The target was the YcgL domain-containing protein EBS_2123, from Pseudomonadota.

Target sequence: MADTLDCWIYKSPRKDEMYLYVPAEDDFEAVPAALLERFGQPVFVMQLALSPERPLAREDVKQVMSNLREQGFHLQMPPKLEPYLYHGNED

Starting nanobody: EVQLVESGGGLVQPGRSLTLSCAASGFNVSIGRVGWYRQAPGKQRELVAAIKGSRTDYADSVKGRFTISRDNAKNSIYLQMNSLRPEDTALYYCAAKFEPLPAPYWGQGTQVTVSS

Here is the predicted structure of the unmutated complex.
């Protein structure tokens, strides 16, 4: 059976390579206020249909889907303290 | 749903100009790397022009003749093609690449044919 989940991805204007996934457009109700304060005003990136069979570049797609269903959001942190500039073609 | 729809292709004479348009939906053109690729029959798809933030990249064969631009309000990108040559004949694709994803999204393409 196909297991899919729509999400909306937003970029932090304050921290490079930091992304916030939510289950509906502009739905930040489940995101802790302190997190949103540090994240800054979310900038819309894209709508994406997640599936366990379609990997993300860096995140574990199954974990992202679980977080969206259970917590109402998923936070993708930068890979290091340094900016990560490579296009998401690496594992 | 991410969708890219190209338009503006056609048949033109050498030396003339065309403007290609790519209308995007389901994503924000100002965030990712967006651009134009082309593929002539029997050849590999090649980069023509790309824009990310304020930076632009062009293939050497089109520098000085082609200009990429982005209109964030219309969520669209454009390719101004001047001084067209027969070797510019190809199927032109709009593409978008985002850091969270392993592969770019592609449009269906718009044909540009430069012939007398």
């Amino acid at each position: 059976m196909a297991d899919t989940l729509d999400c909306w991805i937003y970029k932090s204007p304050r921290k490079d390579e930091m992304y916030l996934y939510v289950p509906a457009e502009d739905d930040f109700e489940a995101v802790p206020a302190a997190l949103l304060e540090r994240f800054g005003q979310p900038v819309f990136v894209m709508q994406l249909a997640l599936s366990p069979e379609r990997p993300l570049a860096r995140e574990d797609v199954k974990q992202v889907m679980s977080n969206l269903r259970e917590q109402g959001f998923h936070l993708q942190m930068p890979p290091k303290l340094e900016p990560y500039l490579y296009h998401g073609n690496e594992d | 749903e991410v969708q890219l729809v190209e338009s503006g292709g056609g048949l033109v004479q050498p030396g003339r100009s065309l403007t290609l348009s790519c209308a995007a939906s389901g994503f924000n053109v100002s965030i990712g790397r967006v651009g134009w690729y082309r593929q002539a029959p029997g050849k590999q798809r090649e980069l023509v022009a790309a824009i990310k933030g304020s930076r632009t990249d062009y293939a050497d064969s089109v520098k000085g003749r082609f200009t990429i631009s982005r209109d964030n309000a219309k969520n669209s990108i454009y390719l101004q093609m001047n001084s067209l040559r027969p070797e510019d004949t190809a199927l032109y694709y709009c593409a978008a690449k985002f850091e969270p994803l392993p592969a770019p999204y592609w449009g269906q393409g718009t044909q540009v044919t430069v012939s007398s």

Every structure and outcome here was predicted by computation, not measured.

## Variant 1

We began with alanine in place of the binder's Ile31 and serine in place of Lys97. The prediction suggested better binding, making this our reference, the design to beat. Ile31 had touched target Lys11, Val43 and Val45; alanine kept only Val45. Position 97 made no lasting contact either way, so the contacts left the gain unexplained.

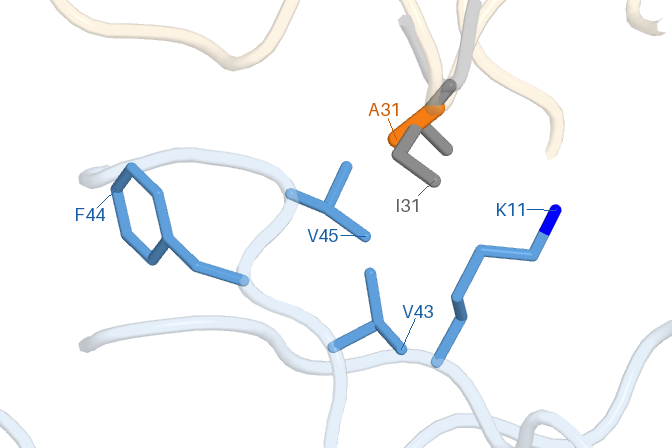
Alanine (new, orange) in place of Ile31 (old, gray), with target Lys11, Val43 and Val45 in blue. Each close-up shows one of several predicted models, with close polar atoms joined by dashes; the description keeps to bonds found in a majority of the models.

## Variant 2

With alanine in place of Gly26 and isoleucine in place of Pro100, predicted affinity improved, and both mutations were kept. Their backbone hydrogen bonds, to target Gln47 and Ala57 respectively, survived. Proline had rested against target Tyr19, while isoleucine also reached Ile9 and Met46. That broader hydrophobic contact may have helped, although neither mutation was tested alone.

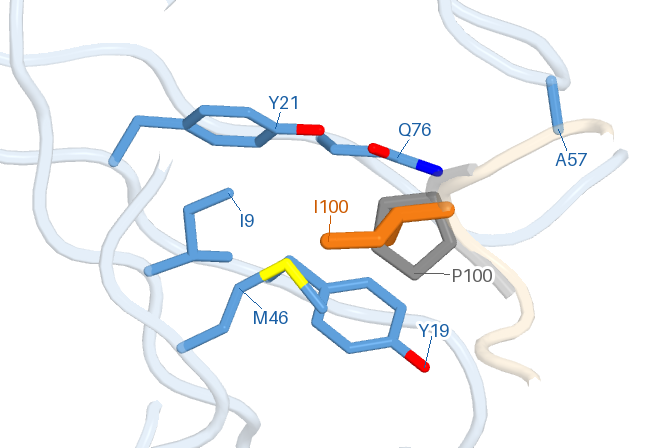
Isoleucine in place of Pro100, with target Ile9, Tyr19, Met46 and Ala57.

## Variant 3

For glycine in place of Ser30 and arginine in place of Glu99, the computed outcome was no real change, so the reference stayed. Glu99 had sat near the target's similarly negative Glu17. Arginine formed salt bridges with target Asp16 and Glu17 but gave up a hydrogen bond to Tyr19, perhaps an even trade.

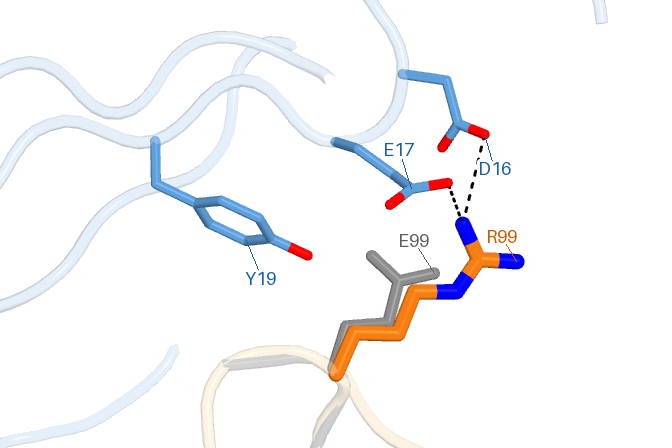
Arginine in place of Glu99, with target Asp16, Glu17 and Tyr19.

## Variant 4

A variant with lysine in place of Phe27 and isoleucine in place of Ser30 was expected to come out far behind the reference. Phe27 had lain against target Met46, whereas neither new residue held a contact. Neighboring backbone hydrogen bonds to target Val45 and Gln47 also vanished, suggesting that the ring had helped seat the binder's CDR1 loop along this strand.

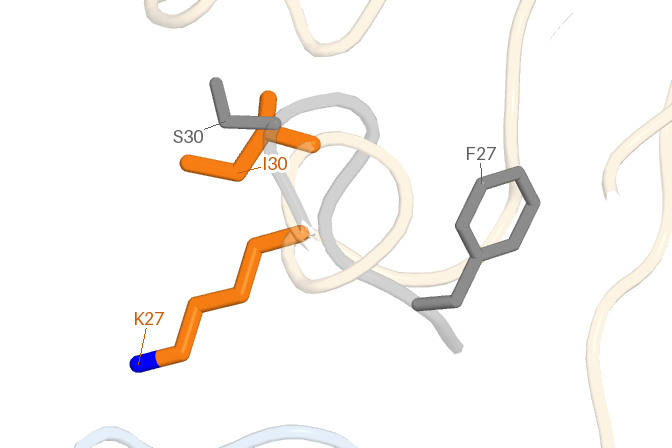
Lysine in place of Phe27 and isoleucine in place of Ser30, with the old binder overlaid on the new pose.

## Variant 5

In the modelled complex, asparagine in place of Ala26 with tyrosine in place of Leu101 bound less favorably than the reference. Position 26 kept its backbone bond. Tyrosine touched target Leu48 and hydrogen-bonded to Arg54, but lost leucine's contact with Met46. These new contacts, and others at the binder's N-terminus, apparently did not compensate.

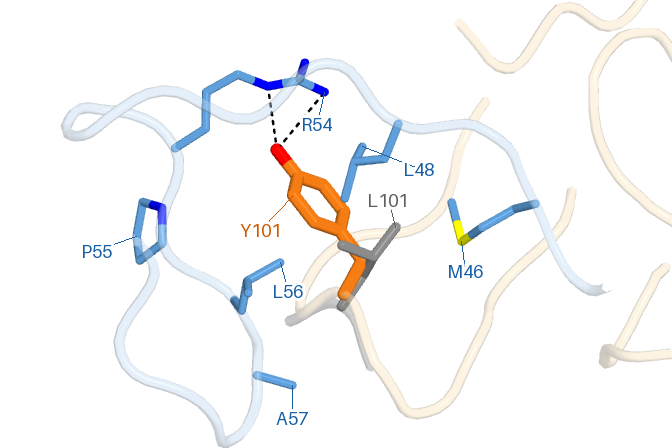
Tyrosine in place of Leu101, with target Met46, Leu48 and Arg54.

## Variant 6

Next came tyrosine in place of Asn28 and tryptophan in place of Ser30, and the calculation suggested far poorer binding. Tryptophan reached target Val43, but tyrosine lost asparagine's hydrogen bond to the target's Phe44 backbone and its packing against Val45. A small amide probably suited this strand edge better than a bulky ring.

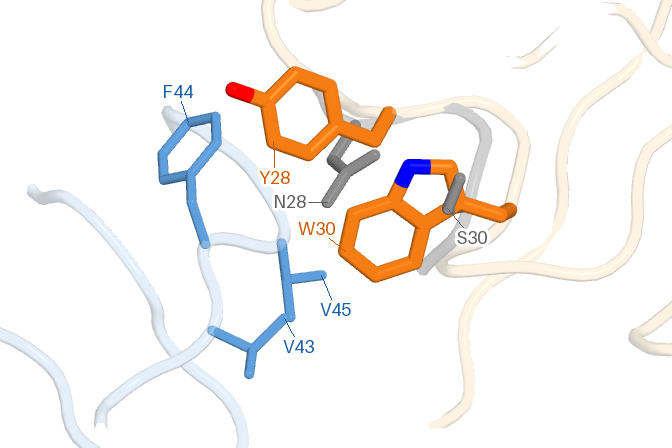
Tyrosine in place of Asn28 and tryptophan in place of Ser30, with target Val43, Phe44 and Val45.

## Variant 7

Here we had glycine in place of Ser30, valine in place of Gly32, glutamate in place of Lys52 and arginine in place of Glu99. Predicted affinity improved, and this became the reference. Arginine lay against target Glu17, removing the like-charge pairing. Valine grazed target Val45, and the binder's Ala31 backbone gained a hydrogen bond to target Lys11. The mutations at 30 and 99 had been neutral together, which pointed to a role for Val32 or Glu52, though the latter made no stable contact.

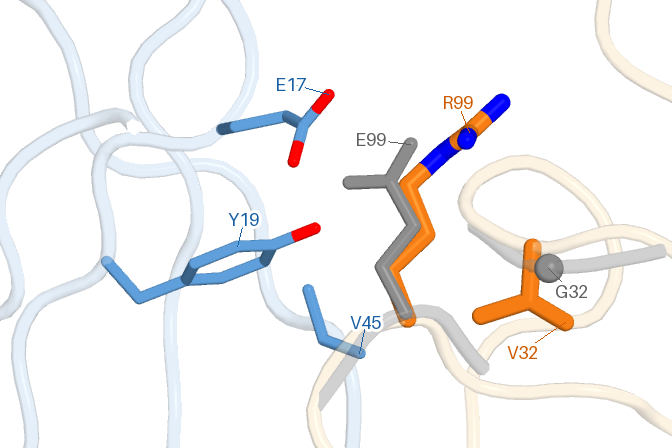
Arginine in place of Glu99 and valine in place of Gly32, with target Glu17, Tyr19 and Val45.

## Variant 8

The predicted outcome of isoleucine in place of Phe98 and aspartate in place of Pro102 was a large loss of binding. Phe98 had covered target Val45 and Met46; isoleucine only brushed Met46. Aspartate gave up proline's contact with target Leu56, and the backbone bond to target Gln47 disappeared. Thinner hydrophobic packing was a plausible cause.

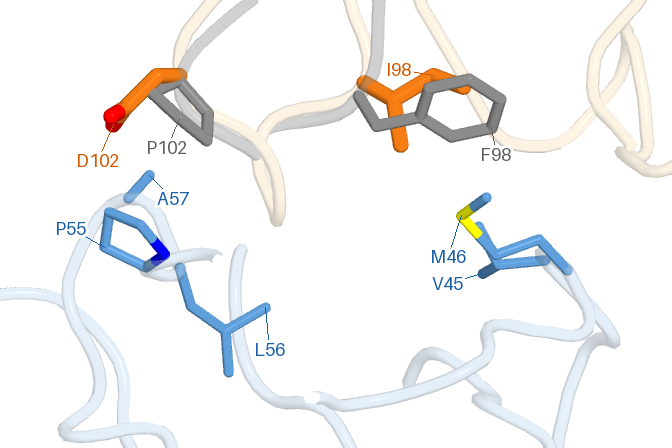
Isoleucine in place of Phe98 and aspartate in place of Pro102, with target Val45, Met46 and Leu56.

## Variant 9

Tyrosine in place of Arg99 with lysine in place of Pro102 was expected to finish level with the reference, which was retained. Tyrosine added contact with target Tyr19 and hydrogen bonds to Arg58, while lysine lay against target Leu56 and Ala57. The binder's Phe98, however, slipped off target Val45, possibly offsetting those additions.

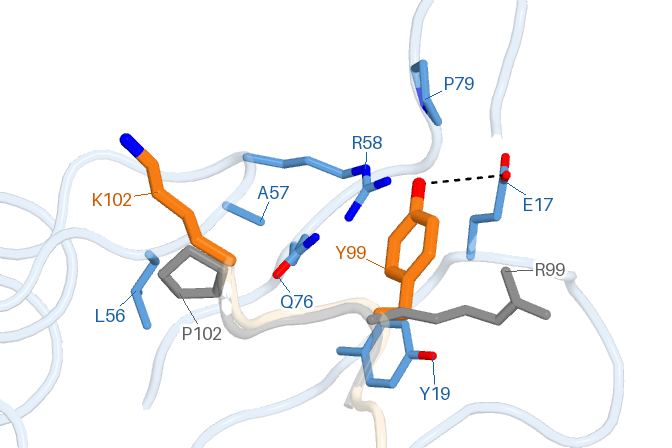
Tyrosine in place of Arg99 and lysine in place of Pro102, with target Tyr19, Leu56, Ala57 and Arg58.

## Variant 10

This variant carried leucine in place of Ala26, tyrosine in place of Phe27, serine in place of Asn28 and valine in place of Phe98. As modelled, it bound far less favorably than the reference. Positions 26 and 27 kept their contacts, but serine lacked the hydrogen bond to target Phe44, and valine scarcely reached target Val45 and Met46. Both side chains may have been too short.

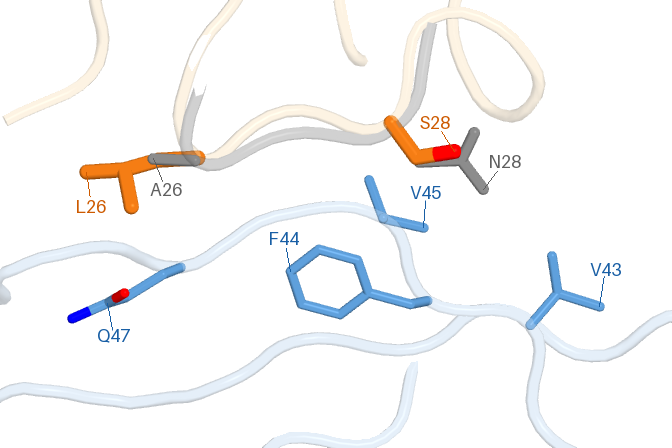
Serine in place of Asn28 and leucine in place of Ala26, with target Phe44, Val45 and Gln47.

## Variant 11

For lysine in place of Phe98 and phenylalanine in place of Leu101, the prediction suggested much poorer binding. Position 101 still touched target Met46, but lysine left Val45 and Met46 for target Asp91. The binder shifted, losing hydrogen bonds to target Gln47 and Lys11. A charge was probably unwelcome on that hydrophobic patch.

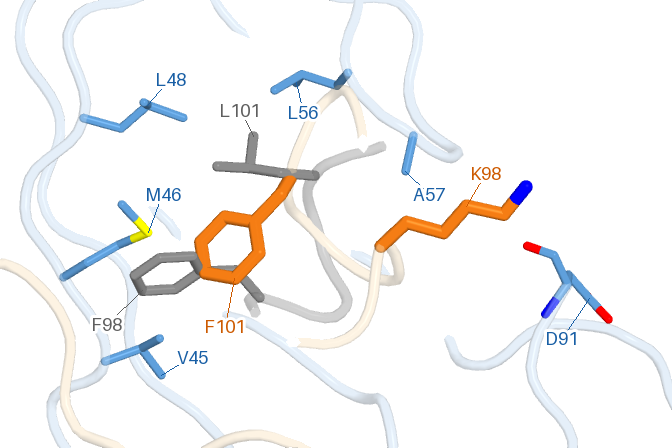
Lysine in place of Phe98 and phenylalanine in place of Leu101, with target Val45, Met46 and Asp91.

## Variant 12

With alanine in place of both Gly30 and Val32, predicted affinity held steady, and the reference stood. The light touch on target Val45 and the hydrogen bond to target Lys11 were lost, while the binder's Tyr105 gained contact with target Met46. Neither lost contact seemed essential.

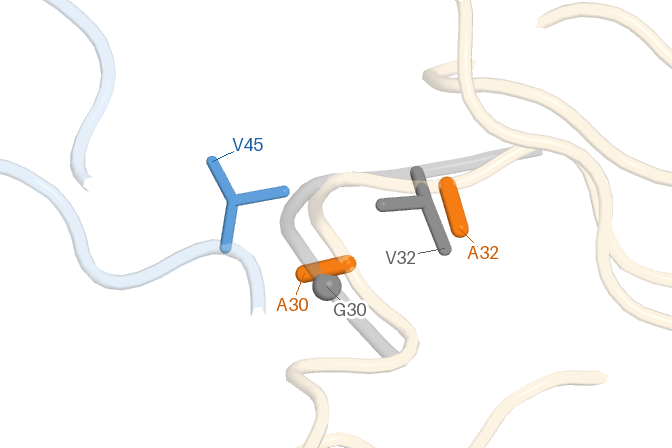
Alanine in place of Gly30 and Val32, with target Val45.

## Variant 13

Then came glycine in place of Ala26, asparagine in place of Ala31, lysine in place of Ser97 and glutamate in place of Arg99. The computed outcome was a large loss of binding. Asn31 hydrogen-bonded to the target's Phe44 backbone, apparently displacing the binder's Asn28, which lost its bonds to that strand. Glu99 also brought negative charge back beside target Glu17.

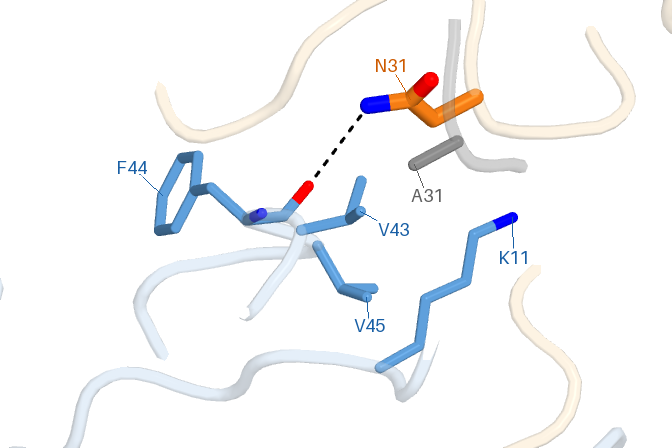
Asparagine in place of Ala31, with target Lys11, Phe44 and Val45.

## Variant 14

Glycine in place of Leu101 with aspartate in place of Tyr105 was predicted to fall far behind the reference. Glycine gained a backbone bond to target Ala57, but leucine's packing against target Met46 and tyrosine's hydrogen bond to target Arg54 were gone. The pose moved, suggesting that one or both side chains had braced the binder's CDR3 loop.

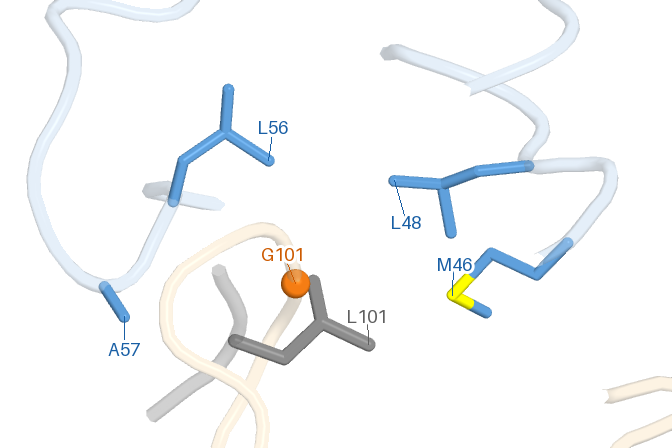
Glycine in place of Leu101, with target Met46, Leu48 and Ala57.

## Variant 15

This variant combined glycine in place of Ala26, Val32 and Ala103 with serine in place of Gly30. In the modelled complex it bound far less favorably than the reference. The hydrogen bond to target Lys11 disappeared, but variant 12 had tolerated that, so the contacts explained little. The added glycines may have made the loops too flexible.

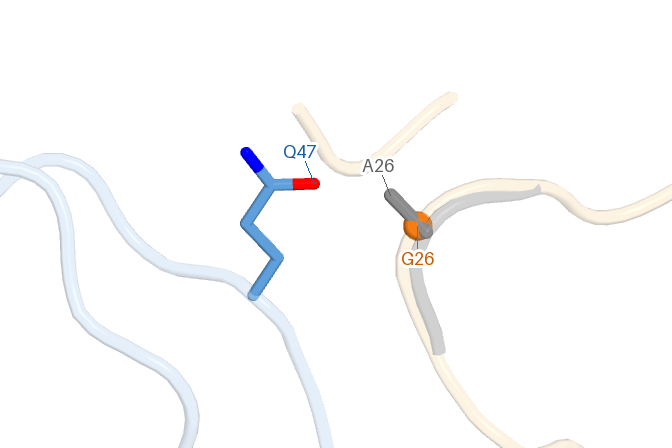
Glycine in place of Ala26, with target Gln47.

## Variant 16

With tyrosine in place of Phe27, glycine in place of Asn28, isoleucine in place of Phe98 and valine in place of Ile100, the calculation suggested far poorer binding. Tyrosine still met target Met46, but position 28 lost target Phe44, position 98 lost Val45 and position 100 lost Met46. The smaller side chains probably left this strand poorly covered.

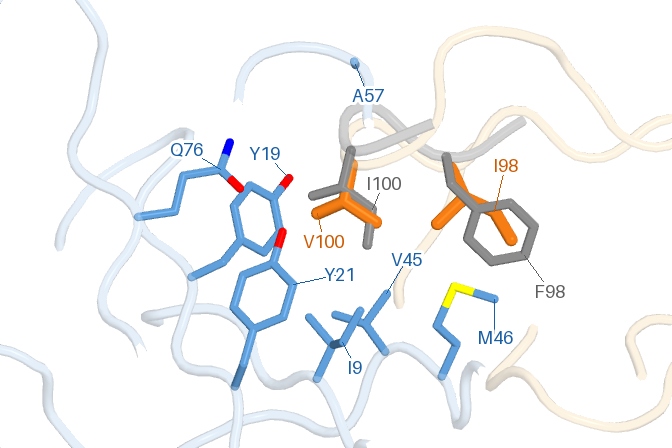
Valine in place of Ile100 and isoleucine in place of Phe98, with target Ile9, Tyr19, Val45 and Met46.

## What the predictions favored

The best design was variant 7, predicted to bind far better than the start. It carried the new residues Ala26, Gly30, Ala31, Val32, Glu52, Ser97, Arg99 and Ile100.

Final sequence: EVQLVESGGGLVQPGRSLTLSCAASAFNVGAVRVGWYRQAPGKQRELVAAIEGSRTDYADSVKGRFTISRDNAKNSIYLQMNSLRPEDTALYYCAASFRILPAPYWGQGTQVTVSS

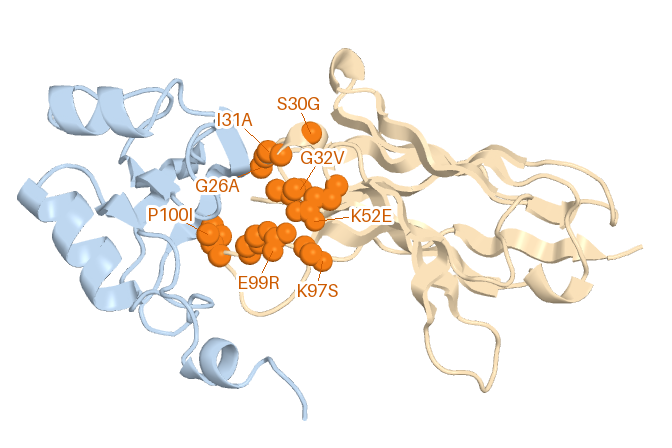
The final complex, with the target pale blue, the binder pale orange and the mutated side chains as orange spheres.

So what did this target want? Mutations always came in groups, so the lessons for single positions are inferences. The predictions favored hydrophobic cover around target Val45 and Met46, supplied by binder aromatics at 27 and 98, isoleucine at 100 and leucine at 101. They also favored backbone pairing from binder positions 26, 28 and 100 to target Gln47, Val45 and Ala57, with asparagine at 28 bonding to target Phe44 and a small residue at 31 leaving it room.

Binder position 99, beside target Glu17, accepted arginine or tyrosine, though extra polar contacts there brought no clear predicted gain. The things to avoid were lysine at 27 or 98, a smaller side chain at 98, replacing Asn28, and adding several glycines to the loops at once.